Designing an antibody against a Brevundimonas XRE family regulator

The site on this XRE family transcriptional regulator from Brevundimonas posed a problem of mixed chemistry. Its helices and loops placed acidic and basic side chains beside nonpolar ones and exposed backbone. An antibody Fv had to cover the nonpolar surface while finding partners for polar groups that would otherwise face water. All structures and outcomes here were computed predictions, with no measured affinity behind them.

Target sequence: MCEISRMTQTEICEKSTLAKALKDRVGISTSYAHEIAHGQRTPSLRLAVKIEQVLGIAPARWVSPANDTSPASEAA

Starting Fv: VH: EVQLQQSGPELVKPGASVKISCKTSGYDISKYDMYWVKQSLGKSLEWIGGNDPRKGKITYKQFFKGKATLTVDKSSSTAYMELRSLTSEDSAVYYCARAESRWFPAMGFWGQGTSVTVSS VL: DIVMTQSQKFMSTSVGDRVSVTCKSSQNILRYLAWYQQKPGQSPKALIYSADIRASGVPDHFTGSGSGTDFTLTISNVQSADLAEYFCQQHYSDPGTFGGGTKLEIK

Co-folded model of the target and the binder:
Amino acid sequence: MCEISRMTQTEICEKSTLAKALKDRVGISTSYAHEIAHGQRTPSLRLAVKIEQVLGIAPARWVSPANDTSPASEAA
Amino acid sequence: EVQLQQSGPELVKPGASVKISCKTSGYDISKYDMYWVKQSLGKSLEWIGGNDPRKGKITYKQFFKGKATLTVDKSSSTAYMELRSLTSEDSAVYYCARAESRWFPAMGFWGQGTSVTVSS
Amino acid sequence: DIVMTQSQKFMSTSVGDRVSVTCKSSQNILRYLAWYQQKPGQSPKALIYSADIRASGVPDHFTGSGSGTDFTLTISNVQSADLAEYFCQQHYSDPGTFGGGTKLEIK
Repeated sequence: MCEISRMTQTEICEKSTLAKALKDRVGISTSYAHEIAHGQRTPSLRLAVKIEQVLGIAPARWVSPANDTSPASEAA
Repeated sequence: EVQLQQSGPELVKPGASVKISCKTSGYDISKYDMYWVKQSLGKSLEWIGGNDPRKGKITYKQFFKGKATLTVDKSSSTAYMELRSLTSEDSAVYYCARAESRWFPAMGFWGQGTSVTVSS
Repeated sequence: DIVMTQSQKFMSTSVGDRVSVTCKSSQNILRYLAWYQQKPGQSPKALIYSADIRASGVPDHFTGSGSGTDFTLTISNVQSADLAEYFCQQHYSDPGTFGGGTKLEIK
């Protein structure tokens, strides 16, 4: 997956890497990990705290559409 | 492939300003944090500032407030850092660096560095 | 600002050895620690983030460990190409401060 050709789709590789880490290190199912990494589901607060403890991802990364938005409007 | 290409070396006189460019390719510049780092000869890496899309703001280390100005031109996919009122203490290599991913803010991708030499 | 301390500024080793580079933070930073390698004349390269996650393309003889305030980068089976300076950085809060660096010399 992450060894795609030189015309690689970096975002696809990042999501696959995150999903693998969620599955292997946090211990959730393959389908749930995929859904979280692709933004189809948001982890519960309890799961977000466990993800932080295991992977070092801040819980705020899951709940804010601002992660996908340019910063000017968010600074207001 | 993510690439960060910085502008070339600068040799300037005290009191001048320089504007370093960091042209990006292989990703959307508006989706990832961008950081700037100073490295003086024989010294460690020093965080200057960053653009954090999640928080929607530009943050500077206190020392660099008033010295550095960070901007982004989305249409050219280029980030800039302007350094003003240069002194010999500003002589260094300056790096732009992009966050590893949207989830991990570590500096995963680095420009090649821009040498700035301030001499009288 | 969070102070990152690398207590050993220089380390000398031989090819095939195992070395450990240490880093200590002035406060609990959970797992928010990165390691960078900088070879002479080059820009830094990310090795490890989140304390123990290897960046893409990084050989598995680089291993990160630790959490809280005490962190370690272990280089097993040291190779001549590992001649570099190694920096830790906390990515817990802005400004994302760096350690002072550890220069690894190969005999």

Residues were numbered sequentially along each chain. In the starting model, heavy-chain W103 lay against target E14, K15, L18, I57 and W62, with heavy-chain F104 also on I57. Salt bridges joined heavy-chain K31, D33 and R98 to target E11, R61 and E14, respectively, and light-chain D52 to target R25. A script chose the substitutions, and each round was compared with the incumbent, the best design up to that point.

In the first round, heavy-chain K57V and R98N ranked far lower than the starting design. No reliable pose emerged. Heavy-chain K57 had made no lasting contact, whereas R98 had formed a salt bridge with target E14. A short, neutral asparagine could not reproduce that pairing, making its loss the likelier cause, although the substitutions were not tested separately.

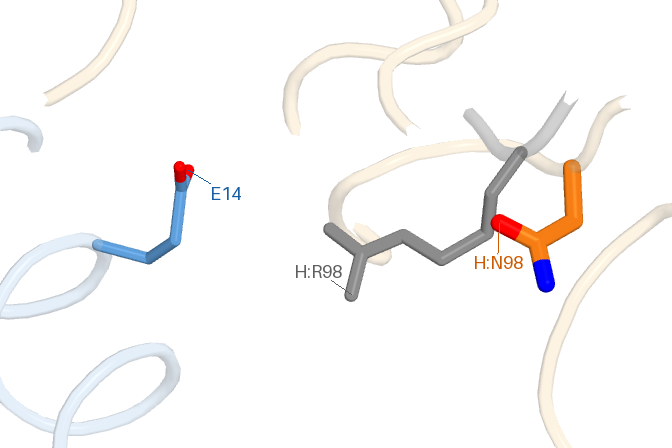
Heavy-chain R98N near target E14, with the old side chain in gray, the new one in orange and target residues in blue. Throughout, dashed lines are the polar contacts of just the one model drawn; the discussion ignores those that don't recur across predictions.

Heavy-chain R102K with light-chain L30M left the ranking about where it was, and the starting design stayed. The lysine kept the backbone hydrogen bond to target R61, and the methionine rested on target E52 as the leucine had. Both conservative exchanges preserved the existing contacts.

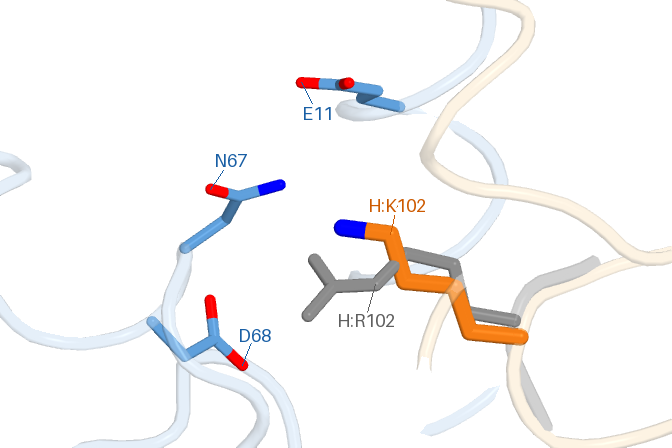
Heavy-chain R102K with target E11, N67 and D68.

Light-chain Y32F and H91Y ranked higher and became the incumbent. Lacking a hydroxyl, light-chain F32 gave up the hydrogen bonds to target E52 and the A58 backbone, but its ring lay against E52, G56, I57 and A58. Light-chain Y91 grazed target G56, where histidine had made no consistent contact. The pose shifted, and heavy-chain P105 settled against target R61. Better packing may have outweighed the lost bonds, but neither substitution could be credited alone.

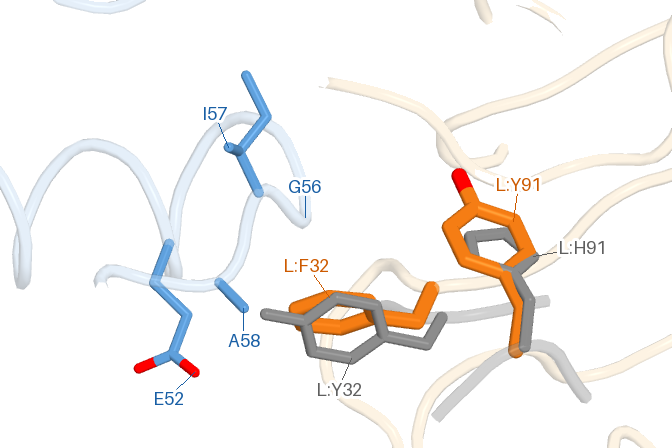
Light-chain Y32F and H91Y with target E52, G56, I57 and A58.

The next round, heavy-chain D33S and S101R, ranked far lower. The complex could not be modelled with confidence. Serine at 33 removed the charge that had paired with target R61, while arginine at 101 put a long side chain where a small one had fitted against target E14. Crowding may have outweighed any attraction to that glutamate.

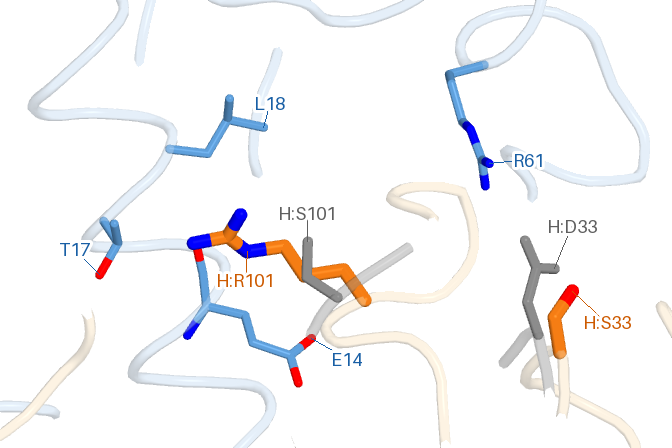
Heavy-chain S101R and D33S, laid onto the earlier design's pose, with target E14, T17, L18 and R61.

Heavy-chain D33N and light-chain R31S ranked lower. The neutral asparagine only brushed target R61, in place of a salt bridge. The serine escaped the arginine's proximity to like-charged target R25 and hydrogen-bonded to the backbone of target Q53 and V54, but no longer packed against V54. Light-chain S50 gained packing on target L55, while heavy-chain W103 lost target I57. The gains apparently did not cover the losses.

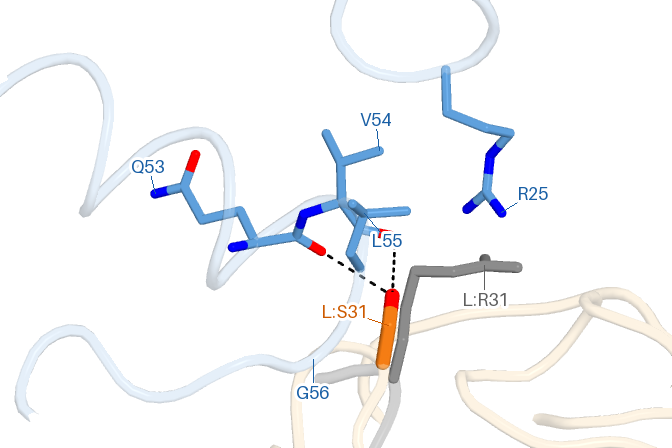
Light-chain R31S with target R25 and Q53 through G56.

With heavy-chain F104L and light-chain R31Q, the design ranked far lower. It had no dependable pose. The phenylalanine had covered target I57, and the arginine had both packed against target V54 and bonded to its backbone. Leucine is nonpolar too, but may have been unable to replace the broad face of a ring.

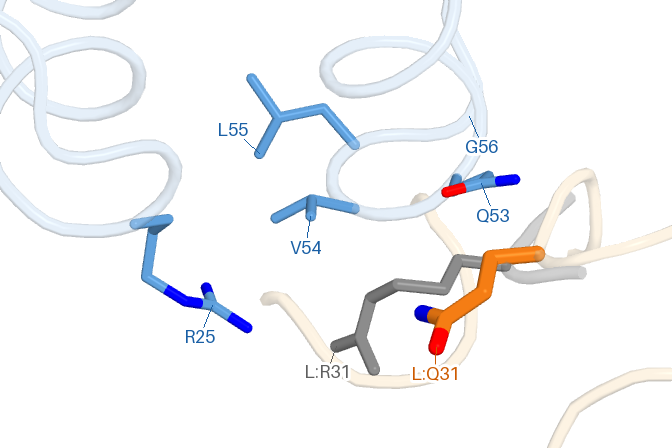
Light-chain R31Q with target R25 and Q53 through G56.

Heavy-chain R102P together with light-chain Y92R ranked higher, and both were carried forward. Proline retained the backbone hydrogen bond to target R61, which evidently did not require arginine. Light-chain R92 lightly touched target E52, where tyrosine had made no steady contact, and heavy-chain F104 gained target L55. A stiffer loop and a positive charge near a glutamate were both plausible benefits.

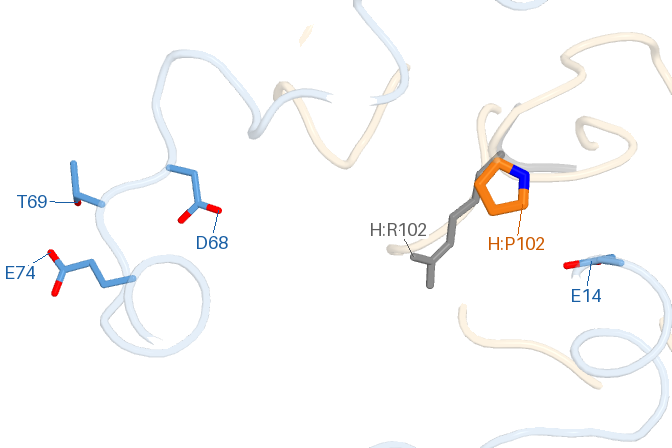
Heavy-chain R102P with target E14, D68, T69 and E74.

Pairing heavy-chain D33N with the reversion P102R gave a lower rank. The salt bridge to target R61 again dwindled to a slight touch. The restored arginine kept the backbone bond to R61 but brought its charge near target K15. Heavy-chain R54 gained contact with target P65, seemingly too little to offset the poorer electrostatics.

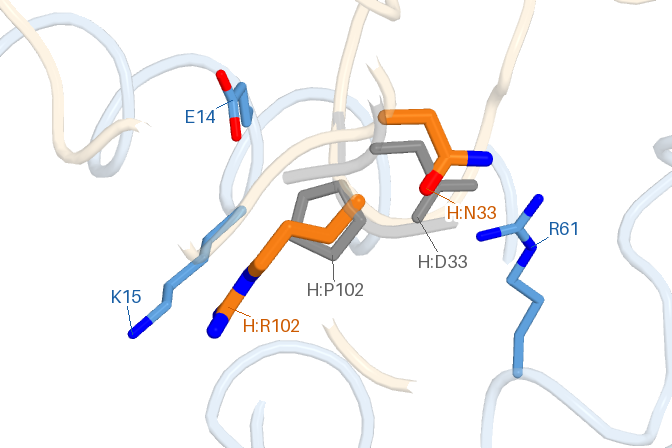
Heavy-chain P102R and D33N with target E14, K15 and R61.

Heavy-chain D33N with P102M also ranked lower. Here the asparagine had no stable contact, and the methionine merely skimmed target E14 and R61, without the backbone bond. Heavy-chain P105 lost R61 as well. Every design containing D33N had fallen, which implicated the missing charge, though a second substitution had always accompanied it.

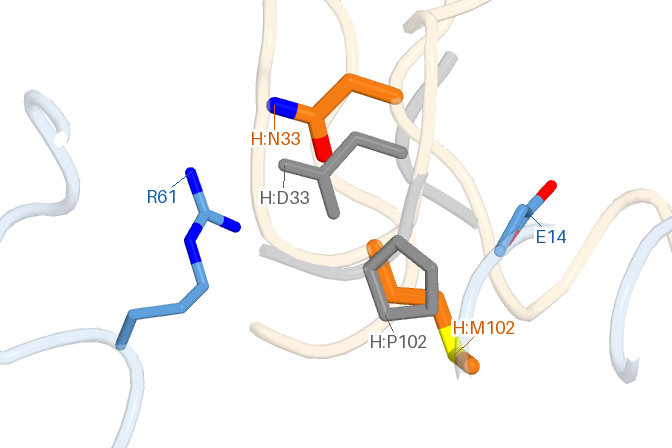
Heavy-chain P102M and D33N with target E14 and R61.

Light-chain Y49F and S50G made little difference to the rank and were not retained. Either ring at 49 made only marginal contact with target T17. Glycine at 50 lost the serine's hydrogen bond to the target L55 backbone, suggesting that this bond was dispensable.

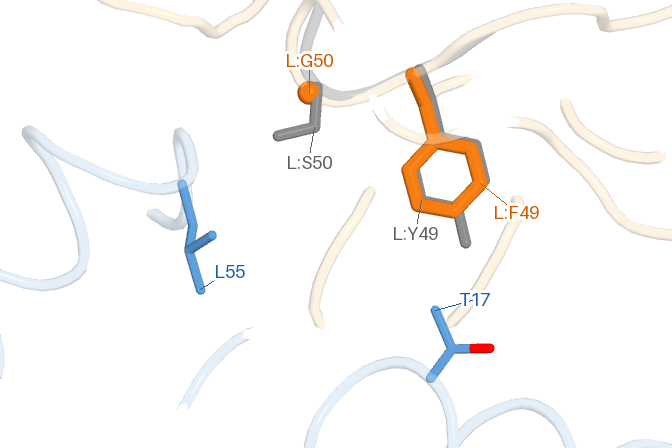
Light-chain S50G and Y49F with target T17 and L55.

Heavy-chain K55I and light-chain R31V ranked level with the incumbent, which stayed. Isoleucine packed against target P65, where lysine had only grazed A60 and P65. Valine gave up the contacts with target V54, shed the like-charge encounter with target R25 and lay against target L55. New nonpolar contact may have balanced what was lost.

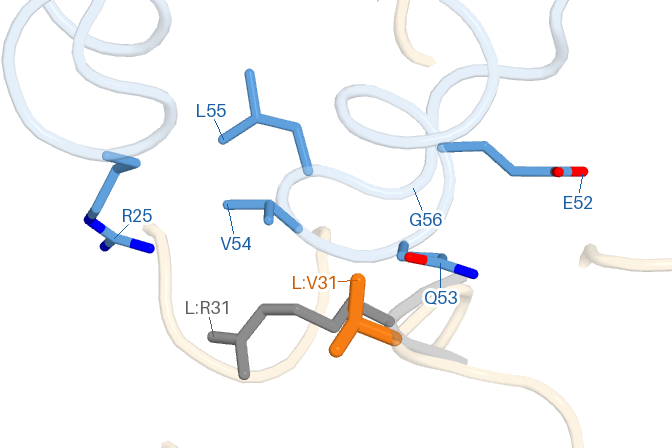
Light-chain R31V with target R25 and E52 through G56.

A far lower rank followed heavy-chain F104L and light-chain S50R. No credible pose was found. The phenylalanine had covered target L55 and I57, and the serine had bonded to the L55 backbone. Since glycine had been tolerated at light-chain 50, arginine's bulk was more suspect than the missing bond. Both designs carrying F104L had now dropped steeply, pointing also to the ring.

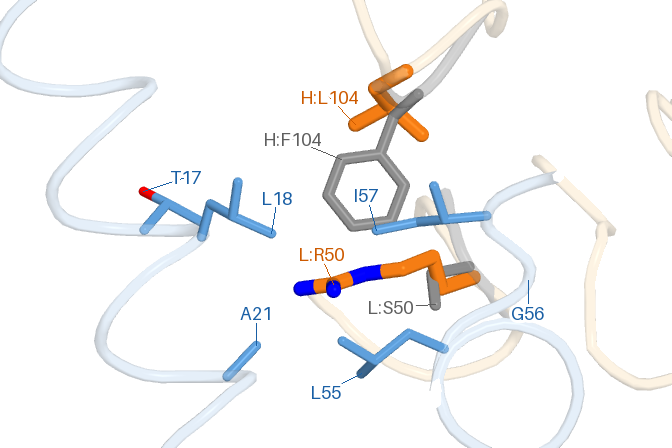
Light-chain S50R and heavy-chain F104L, laid onto the earlier design's pose, with target T17, L18, A21, L55, G56 and I57.

Heavy-chain Y32R and S101E ranked far lower. The pose was again uncertain. Both original residues had lain against target E14, with the tyrosine also hydrogen-bonding to it. Glutamate at 101 would have set one acid beside another, but arginine there had accompanied a similar fall, so size may have mattered more than charge.

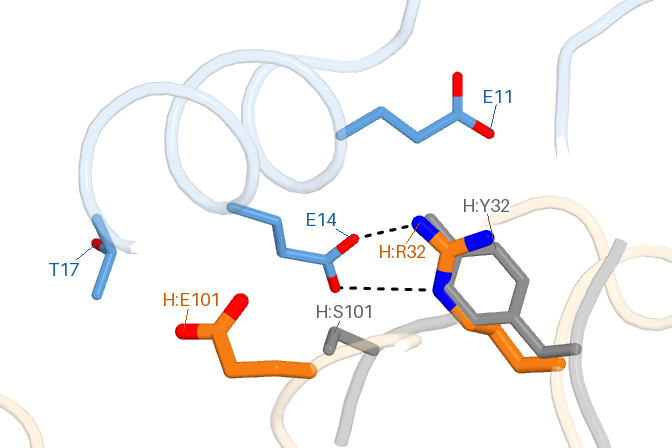
Heavy-chain S101E and Y32R with target E11, E14 and T17.

The round combining heavy-chain D33P and light-chain F32L ranked far lower. Proline lost the salt bridge to target R61, and leucine reached only target G56, where the ring had also covered E52, I57 and A58. As the pose shifted, heavy-chain W103 lost target E14, F104 lost I57 and P105 lost R61. Disturbing both chains seemed to loosen the center of the interface.

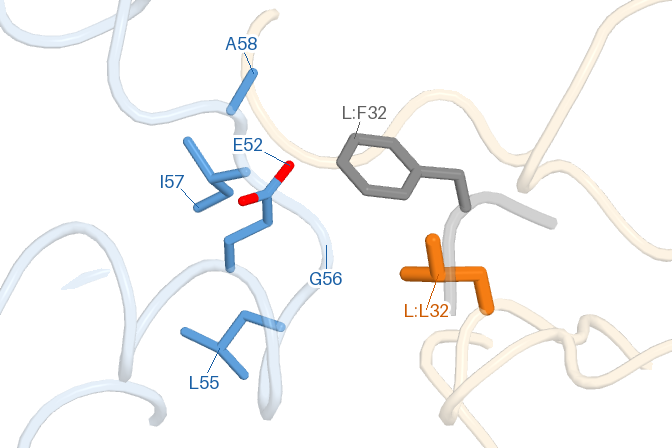
Light-chain F32L with target E52 and L55 through A58.

Heavy-chain D33Q and K55T ranked about the same as the incumbent and were set aside. Threonine, like lysine, scarcely met target P65. Glutamine only brushed target R61, and heavy-chain P105 lost that residue, but heavy-chain D52 formed a new salt bridge to it. This replacement acid may explain why losing heavy-chain D33 was tolerated here.

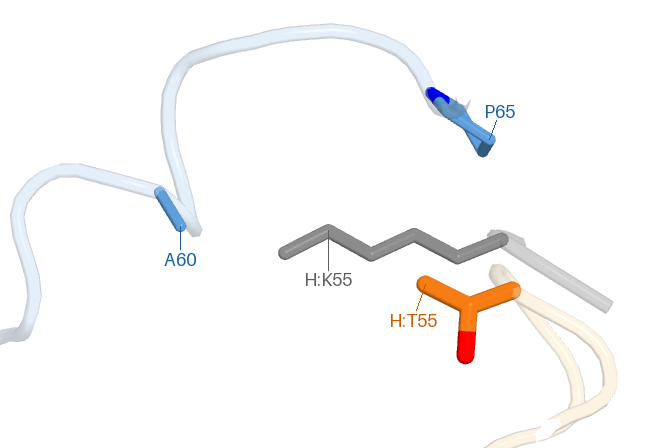
Heavy-chain K55T with target A60 and P65.

Heavy-chain Y32F with light-chain D52G ranked far lower. Phenylalanine still lay against target E14 but could not hydrogen-bond to it, and glycine replaced the salt bridge to target R25 with a backbone hydrogen bond. Two charged target groups thus lost side-chain partners at once, and either loss could have dominated.

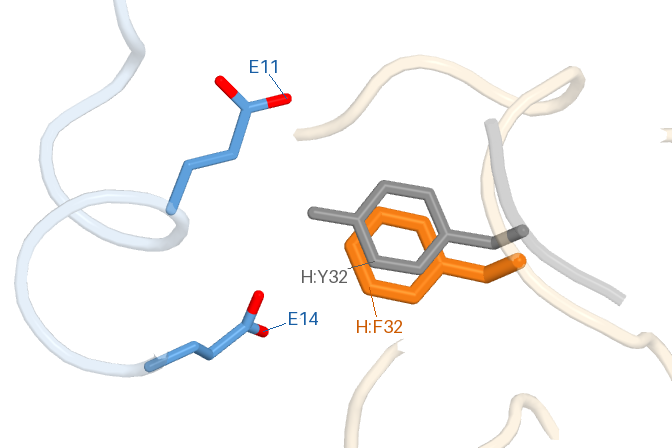
Heavy-chain Y32F with target E11 and E14.

Heavy-chain P105I and light-chain F32Y ranked higher and formed the new incumbent. The restored tyrosine regained its hydrogen bonds to target E52 and the A58 backbone while still covering E52, G56 and I57. Isoleucine touched target R61 less than proline had, so its contacts offered no explanation for the gain. The hydroxyl probably helped, which would mean that the earlier rise with light-chain Y32F owed more to H91Y, but no variant isolated either effect.

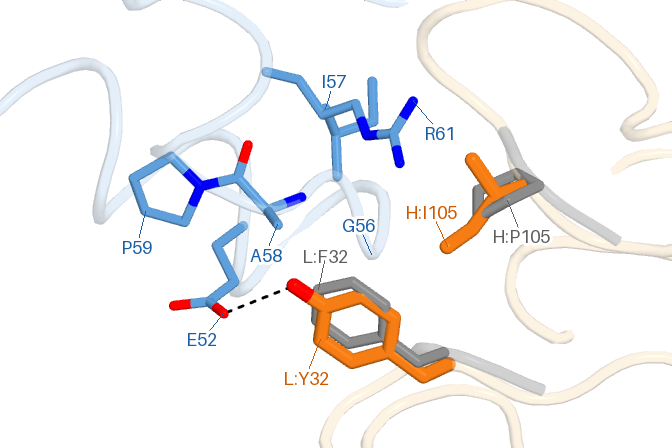
Light-chain F32Y and heavy-chain P105I with target E52, G56 through P59, and R61.

This design was the best overall and ranked far higher than the start, with a confidently predicted interface. It carried heavy-chain R102P and P105I and light-chain H91Y and Y92R, with light-chain 32 back at tyrosine.

Final Fv: VH: EVQLQQSGPELVKPGASVKISCKTSGYDISKYDMYWVKQSLGKSLEWIGGNDPRKGKITYKQFFKGKATLTVDKSSSTAYMELRSLTSEDSAVYYCARAESPWFIAMGFWGQGTSVTVSS VL: DIVMTQSQKFMSTSVGDRVSVTCKSSQNILRYLAWYQQKPGQSPKALIYSADIRASGVPDHFTGSGSGTDFTLTISNVQSADLAEYFCQQYRSDPGTFGGGTKLEIK

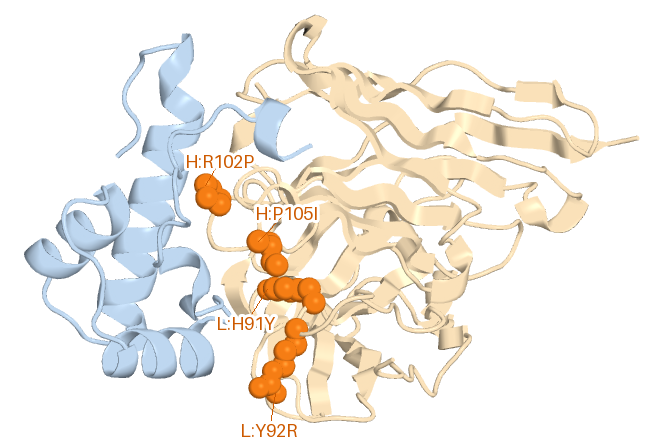
The whole final complex, with the target in pale blue, the binder in pale orange and side chains that differ from the start as orange spheres.

The predictions favored an aromatic center ringed by matched polar partners. Heavy-chain W103, never varied, and F104 covered the target's nonpolar patch around L18 and I57, while light-chain Y32 offered a ring and a hydroxyl to target E52 and the G56 to A58 loop. Target E14 was best served by heavy-chain Y32, R98 and a small residue at 101. Target R61 called for an acid, supplied in the final model by heavy-chain D33 and D52, and target R25 and E11 paired with light-chain D52 and heavy-chain K31. Proline at heavy-chain 102, isoleucine at heavy-chain 105 and light-chain Y91 and R92 belonged to favored combinations, while heavy-chain 55 and light-chain 30 and 49 tolerated the changes tried.

Although every substitution was judged as part of a pair, the predictions argued against leucine in place of the rings at heavy-chain 104 or light-chain 32, long charged side chains at heavy-chain 101 or light-chain 50, and leaving target E14, R25 or R61 without a complementary partner.